Scientist: What is the starting design, and how does it sit on its target?

The target is a nonstructural protein from Microviridae, possibly a single domain of it: MKMQVIATRDVVANVYGPPMYVIHLGQSIRGFGDECQRKEKGNVLGEHPEDFELIHLGEWDDETGKFEPLENFKQIASGANYRAVK

The starting design is a 93-residue minibinder: GLSASAYRDDNGQYYARFEVDPDNVSVEVSLSGEDSEVFIDVDEDRDTAHLYLEADGDEAFVTLFRDGDYVNASVFLYRDDERTQASFIRRLN

This is the structural model for those sequences.
Amino acid sequence: MKMQVIATRDVVANVYGPPMYVIHLGQSIRGFGDECQRKEKGNVLGEHPEDFELIHLGEWDDETGKFEPLENFKQIASGANYRAVK
Amino acid sequence: GLSASAYRDDNGQYYARFEVDPDNVSVEVSLSGEDSEVFIDVDEDRDTAHLYLEADGDEAFVTLFRDGDYVNASVFLYRDDERTQASFIRRLN
């Protein structure tokens, strides 16, 4: 089974968060949006969504144990989209 | 309310469209290809809509978020390894 590997990227600190595995990329953009909207203390994605991007890094094959990174990582969502207007 | 749909026309073009009714705000993306995948999620409780469209390795990622009287939208389109990006904020009536 191949899984997609994603990570958040803090564009201010210029670092990636821990990679995560999903079966479908569409589910990952939903999950990222949910975290950007979760306004709980300590959730940096919800506190400053404009600082974060969701990045597709590559694929993981659980039958071979191989990670295949994309030649070029792809941004697939922006936390700025969930920033409050006004 | 928010709604989303996807369909394939007779020429093999895949379309995905988000709407905010009755304000007539919409976002539409299309890709062409023989093999495709679509994911649509509309969550009225969170005022969000998300779409993923893939056709023959080309991809589109669409997010729509409503914040009160405003709709924020973003599109990331990857065709032939080239990125096209669009975003906008639209005030509703």

Colleague: All structures and binding effects here are computed predictions, not experimental measurements. The binder lays its strands across the target. Its F39, D41, H50 and Y52 meet the target helix bearing L25, G26, I29 and R30. Its F76 and Y78 lie along the target strand around Q75, while its F65, Y70 and N72 reach the target's C-terminal stretch.

Scientist: The first round changes the binder's F to L at position 18, F to R at 65 and N to K at 72. F18 has no stable target contact, F65 rests on target Q37 and Y82, and N72 hydrogen-bonds to the target backbone at N81 and R83. What happens to the interaction?

Colleague: It is predicted to tighten, so this becomes the template, the best design so far, on which further substitutions are made. R65 lies against target Y82 and bonds to the N81 backbone, while K72 keeps the R83 bond and reaches V85. Long polar side chains may suit that stretch of backbone, but no substitution can be credited alone.

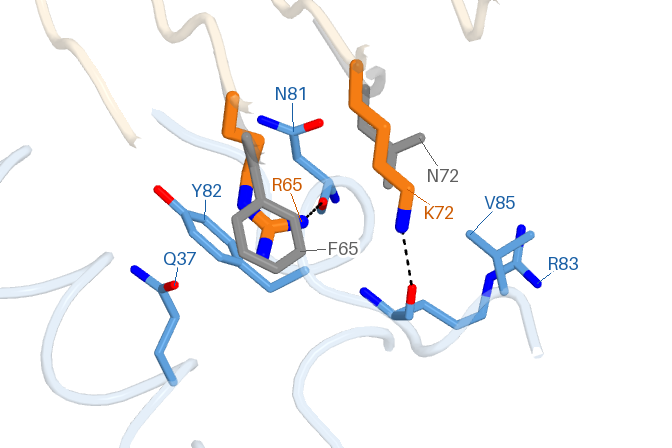
N to K at 72 and F to R at 65 near target N81, Y82 and R83, with old side chains gray, new ones orange and target residues blue. The close-ups each come from a single predicted structure, whose polar contacts are dashed; the description keeps to bonds found in a majority of the models.

Scientist: Binder Y78 touches target K74 and hydrogen-bonds to the Q75 backbone. How does Y to E at position 78 alter the interaction?

Colleague: Predicted binding is greatly diminished. E78 forms a salt bridge with target K74, but binder E59 loses its own, and position 78 gives up its backbone bond. The acid probably just displaces an existing partner while sacrificing the tyrosine's fit.

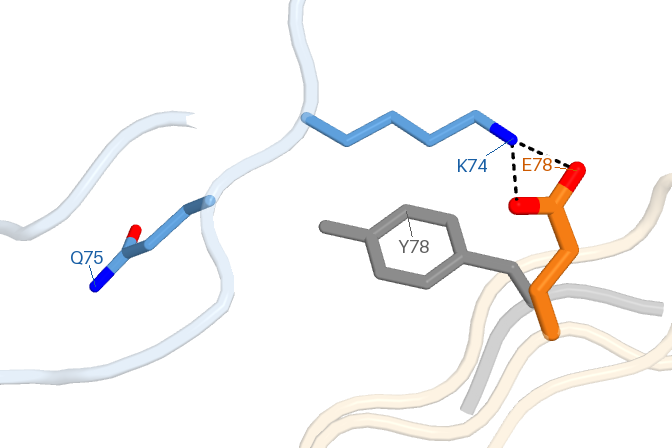
Y to E at 78 beside target K74 and Q75.

Scientist: Binder H50 sits against target I29 and R30. Could H to Y at position 50 boost binding?

Colleague: Yes, the prediction improves, and this becomes the template. Y50 keeps both contacts and adds target G33, while binder D43 gains a salt bridge with target R30. Glycine leaves room on a helix surface, which the larger ring plausibly fills.

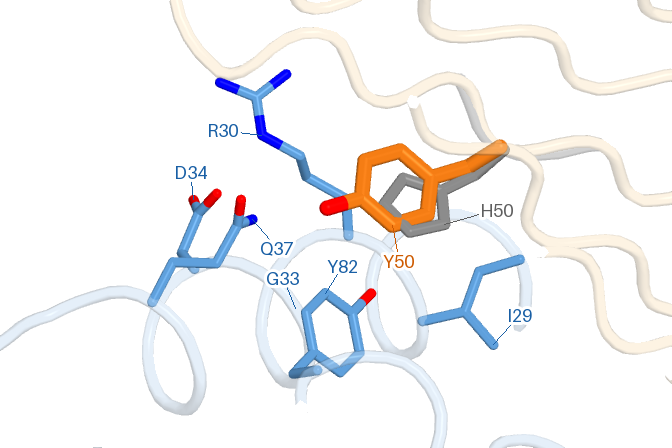
H to Y at 50 beside target I29, R30 and G33.

Scientist: What does N to G at position 24 do? Binder N24 makes no lasting contact with the target.

Colleague: Nothing notable; the modelled interaction holds and the template stays. The glycine makes no stable contact either, which probably explains it, although binder Y52 slips off target G26.

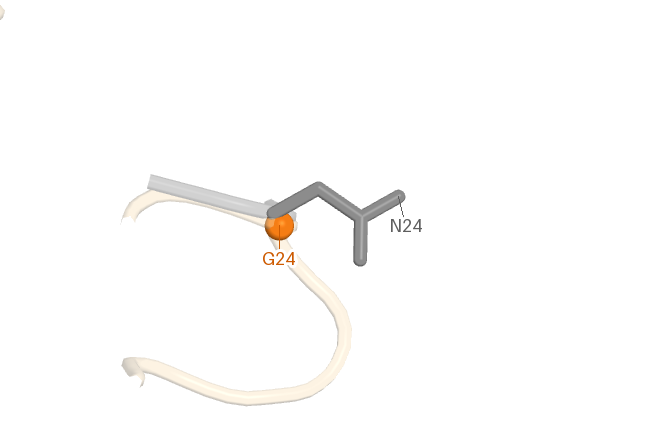
N to G at 24, with no target residue near enough to show.

Scientist: This round changes D to G at position 43, R to Y at 46 and F to E at 61. D43 pairs with target R30, R46 pairs with target D34 and touches Q37, and F61 covers target L25 and I76. How does the interaction change?

Colleague: It is predicted to be much weaker, and no reliable bound arrangement emerges. Removing two salt bridges and putting a charge against a hydrophobic patch could each contribute.

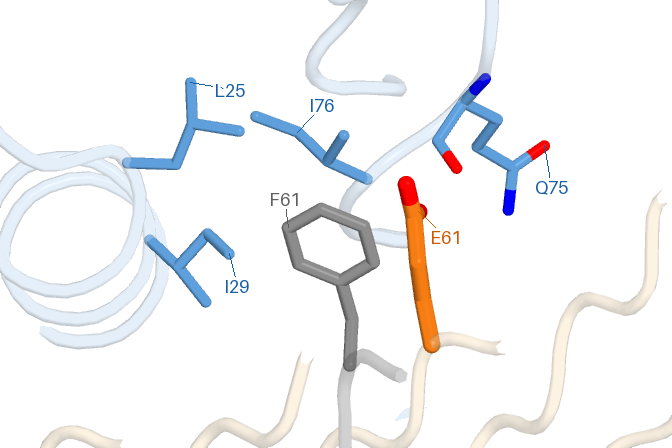
F to E at 61 near target L25, I29 and I76.

Scientist: Could E to N at position 37, E to V at 59 and K to N at 72 boost binding? E37 hydrogen-bonds to target H24, E59 pairs with target K74, and K72 contacts target N81 and the R83 backbone.

Colleague: No, expected binding falls. N37 and V59 hold no stable contacts, and N72 bonds to the target's N81 backbone instead. Losing the two acids' partners is a plausible cause, though the effects aren't separated.

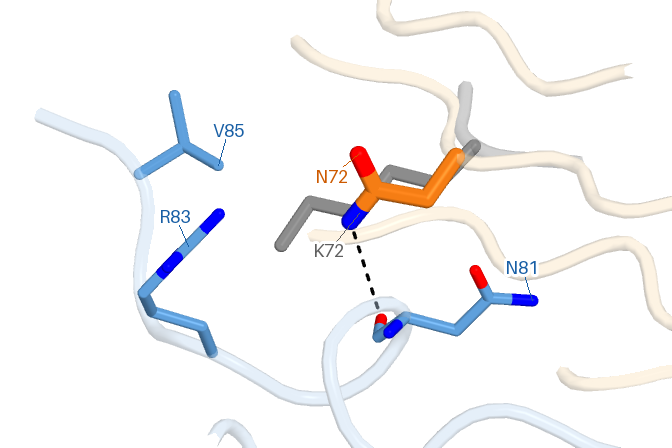
K to N at 72 near target N81, R83 and V85.

Scientist: What about F to R at position 39, Y to S at 50 and S to N at 74? F39 covers target H24, G26 and Q27, Y50 covers target I29, R30 and G33, and S74 grazes target N81.

Colleague: The computed interaction loosens sharply, with no trustworthy placement of the binder. Stripping two rings from the target helix is a likely reason.

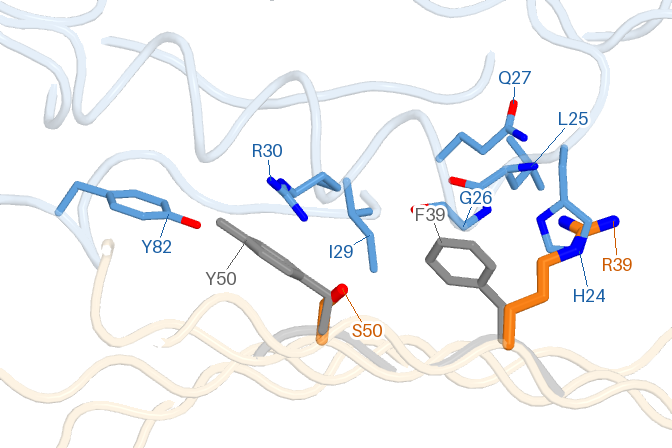
Y to S at 50 and F to R at 39, laid onto the earlier design's pose near target G26, Q27, I29 and R30.

Scientist: How do R to N at position 46, Y to S at 50 and T to S at 63 alter things? R46 contacts target D34 and Q37, Y50 spans the same helix, and T63 brushes target N81 and Y82.

Colleague: Predicted binding drops steeply. N46 lacks the salt bridge, S50 retains only target I29, and S63 makes marginal contact. The shorter side chains probably leave the helix poorly covered.

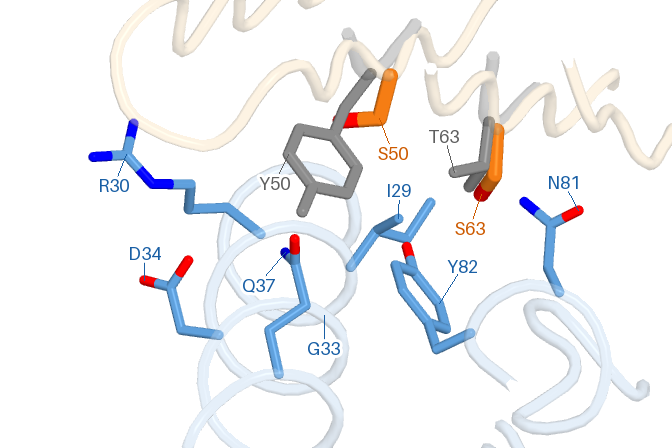
Y to S at 50 and T to S at 63 near target I29, G33, N81 and Y82.

Scientist: Could R to L at position 8, E to P at 37 and R to Y at 65 help? R8 has no stable contact, E37 bonds to target H24, and R65 engages target Y82 and the N81 backbone.

Colleague: No, binding is expected to be far weaker. P37 loses target H24, and Y65 touches target Q37 and Y82 without the backbone bond. Proline, lacking a backbone NH, may also disturb the binder's strand.

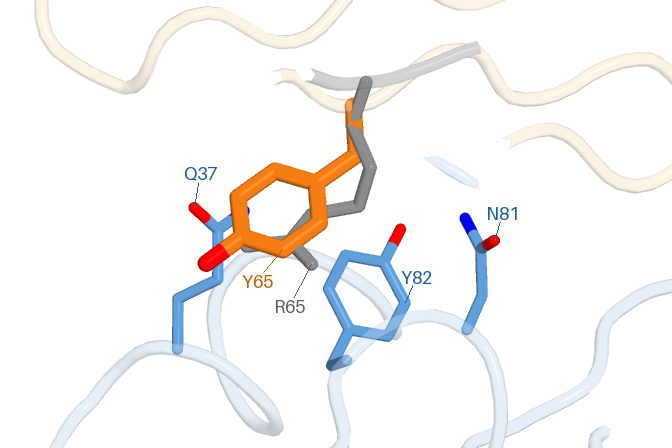
R to Y at 65 near target Q37, N81 and Y82.

Scientist: Binder A73 only skims target N81. What does A to G at position 73 do?

Colleague: The predicted interaction holds, and the template keeps alanine. G73 skims the same residue, so the methyl group seems to contribute little.

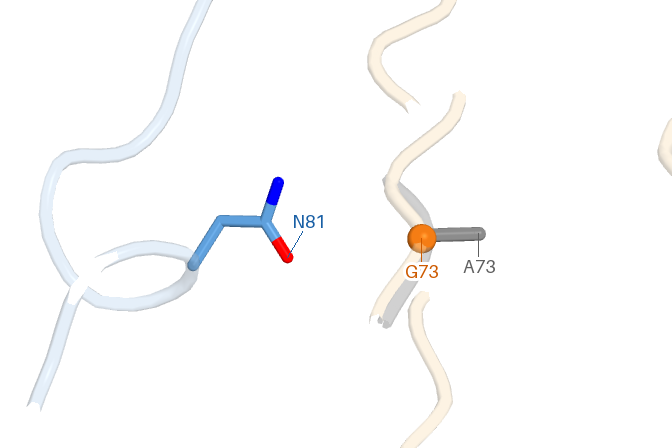
A to G at 73 beside target N81.

Scientist: Binder D43 forms a salt bridge with target R30 but lies near the like-charged target D34. How does D to F at position 43 alter the interaction?

Colleague: It is greatly diminished in the model. F43 still touches R30 but cannot pair with its charge, and binder R46 and T48 let go of target Q37. The salt bridge appears to outweigh any repulsion from D34.

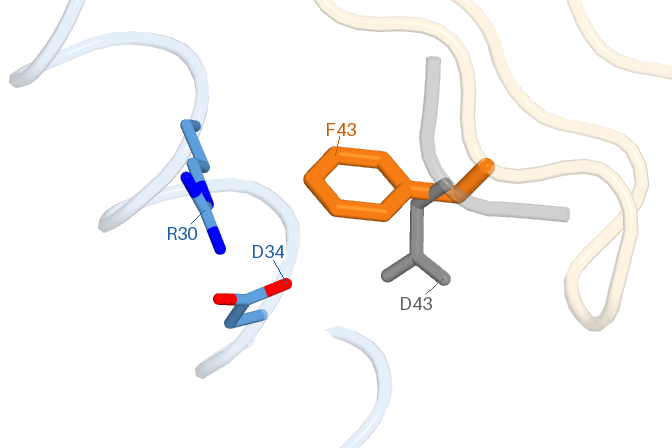
D to F at 43 beside target R30 and D34.

Scientist: Could I to L at position 40, R to H at 65 and R to Q at 83 boost binding? I40 has no stable contact, R65 engages target N81 and Y82, and the binder's R83 just reaches target Q75.

Colleague: Yes, predicted binding rises, and all three enter the template. H65 keeps target Y82 but drops the backbone bond, while binder S74 gains a hydrogen bond to target N81. L40 and Q83 make no lasting contact. The compact histidine may leave room for S74, but this round doesn't isolate it.

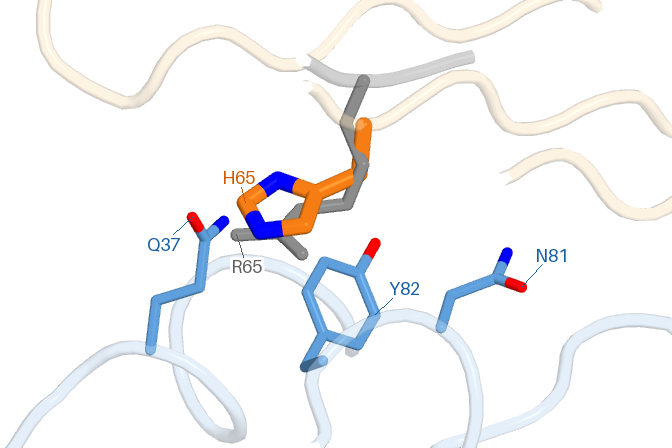
R to H at 65 near target Q37, N81 and Y82.

Scientist: Binder T48 hydrogen-bonds to target Q37. What does T to W at position 48 do?

Colleague: It loosens the modelled interaction severely. W48 lands on target I29 and R30, while binder Y50 loses R30, F39 loses Q27 and R46 loses Q37. Although binder H65 picks up a bond to Q37, the bulky indole probably crowds its neighbours.

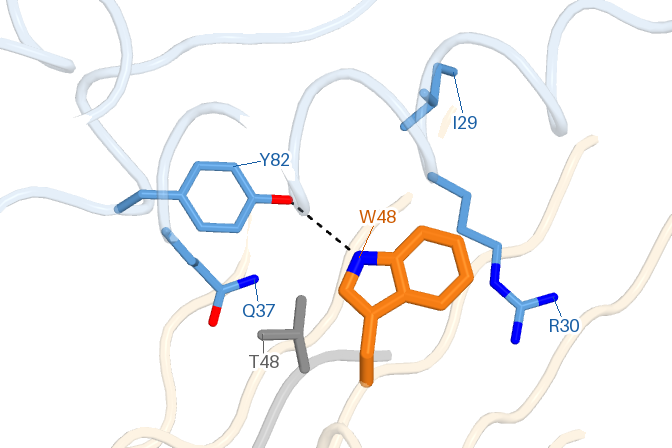
T to W at 48 near target I29, R30 and Q37.

Scientist: Binder K72 touches target N81 and bonds to the R83 backbone. How does K to Y at position 72 change things?

Colleague: Predicted binding is essentially unaltered, so lysine stays. Y72 keeps those contacts and adds packing and a backbone bond at target V85. That chain end may be too mobile for extra contact to pay.

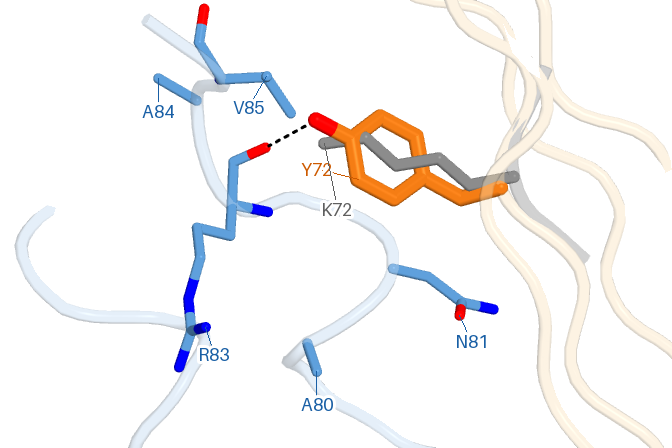
K to Y at 72 near target N81, R83 and V85.

Scientist: Could F to S at position 39, K to W at 72 and Y to D at 78 help? F39 covers target G26 and Q27, K72 contacts target N81 and R83, and Y78 holds target K74 and Q75.

Colleague: No, computed binding falls a long way. S39 bonds to target Q27, W72 touches N81 and V85, and D78 pairs with K74, but the backbone bonds from 72 and 78 disappear. The new polar contacts seem poor replacements for the rings at 39 and 78.

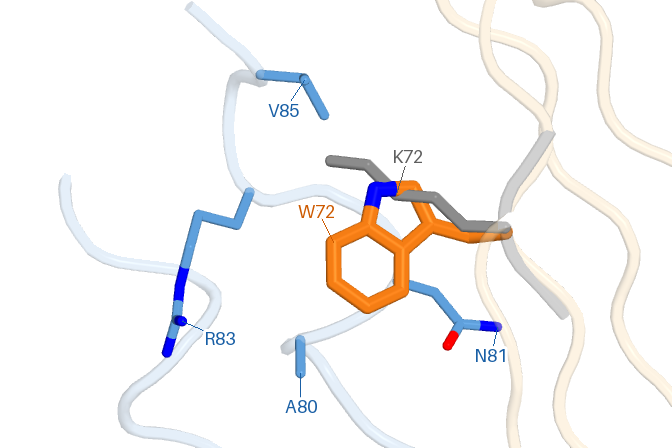
K to W at 72 near target N81, R83 and V85.

Scientist: What comes of F to Y at position 39, R to N at 46 and Y to D at 50? On the target helix, F39 meets G26 and Q27, R46 meets D34 and Q37, and Y50 meets I29, R30 and G33.

Colleague: The predicted interaction loosens. Y39 preserves the ring's contacts, N46 trades the salt bridge for a hydrogen bond, and D50 reaches only target I29. That suggests the cost lies at 46 or 50.

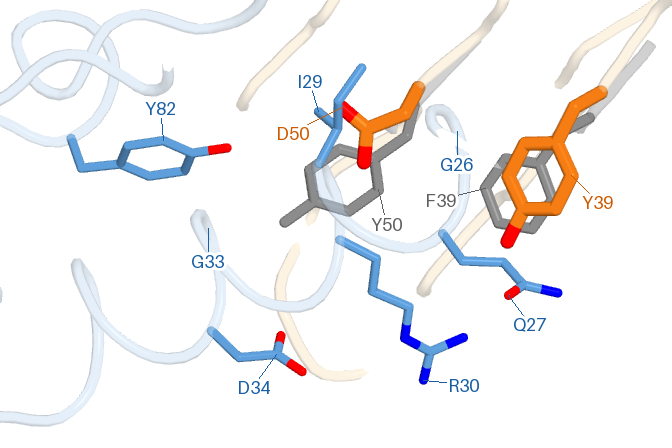
Y to D at 50 and F to Y at 39 near target G26, Q27, I29 and R30.

Scientist: How do Y to N at position 50, H to R at 65 and K to N at 72 alter the interaction? Y50 has those same helix contacts, H65 rests on target Y82, and K72 contacts target N81 and R83.

Colleague: It is diminished in the prediction. R65 and N72 both bond to the target's N81 backbone, but N50 touches only I29. Reduced helix coverage again fits, though the two reversions may share the cost.

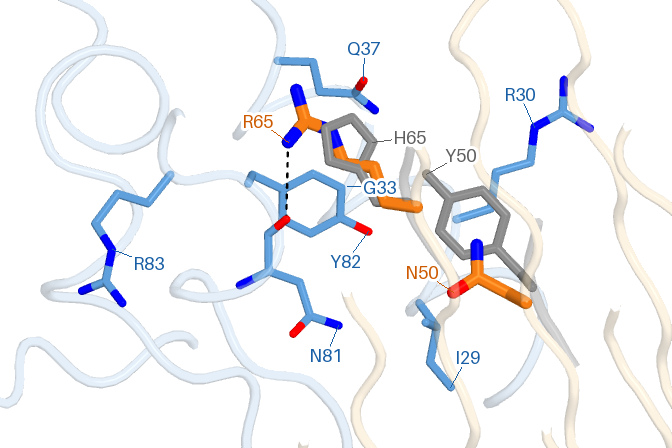
Y to N at 50 and H to R at 65 near target I29, G33, N81 and Y82.

Scientist: Could T to Q at position 48, Y to L at 70 and A to T at 73 boost binding? T48 bonds to target Q37, Y70 leans on target V85, and A73 grazes target N81.

Colleague: No, expected binding is much lower. Each new residue keeps its predecessor's contact, so those contacts don't explain it. Binder D43 and R46 lose packing on target R30 and Q37, perhaps because a longer residue at 48 disturbs them.

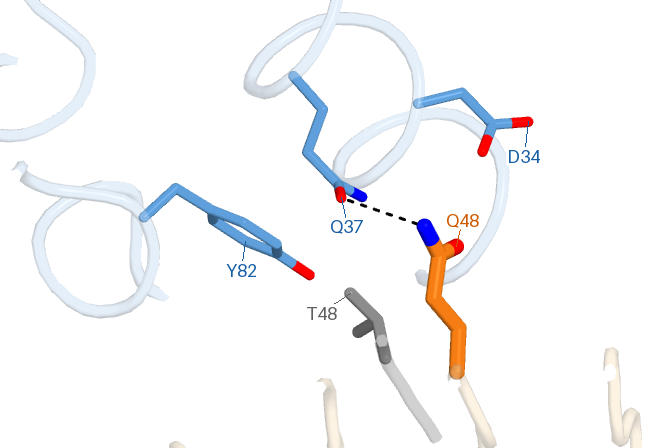
T to Q at 48 near target D34, Q37 and Y82.

Scientist: Which design is best overall?

Colleague: The template from round twelve, predicted to bind far better than the start. It carries L18, L40, Y50, H65, K72 and Q83: GLSASAYRDDNGQYYARLEVDPDNVSVEVSLSGEDSEVFLDVDEDRDTAYLYLEADGDEAFVTLHRDGDYVKASVFLYRDDEQTQASFIRRLN

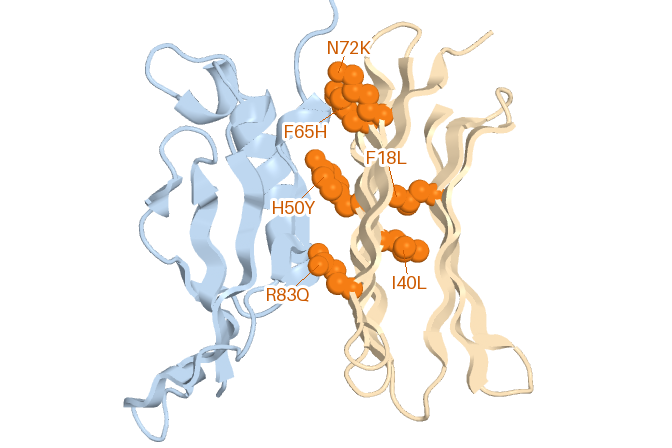
The final complex, with the target pale blue, the binder pale orange and side chains that differ from the start as orange spheres.

Scientist: So what does this target want from a binder?

Colleague: The predictions favor aromatic cover on its helix, especially binder Y50 over target I29, R30 and G33, with a ring at 39 over G26 and Q27. Around that, they favor complementary charges: binder D43 for target R30, R46 for D34 and probably E59 for K74. Binder Y78 supplies packing and a backbone bond on the target strand, and F61 covers target L25 and I76. Binder D41, Y52 and F76 also sit in the interface but are never varied.

Near the target's C-terminus, the best prediction has histidine at binder position 65, and lysine or tyrosine serves about equally at 72. The evidence for 39, 46, 59, 61 and 65 comes only from combined substitutions. The predictions argue against larger side chains at 48, small polar ones at 50, acids at 78 and giving up the salt bridges to the helix.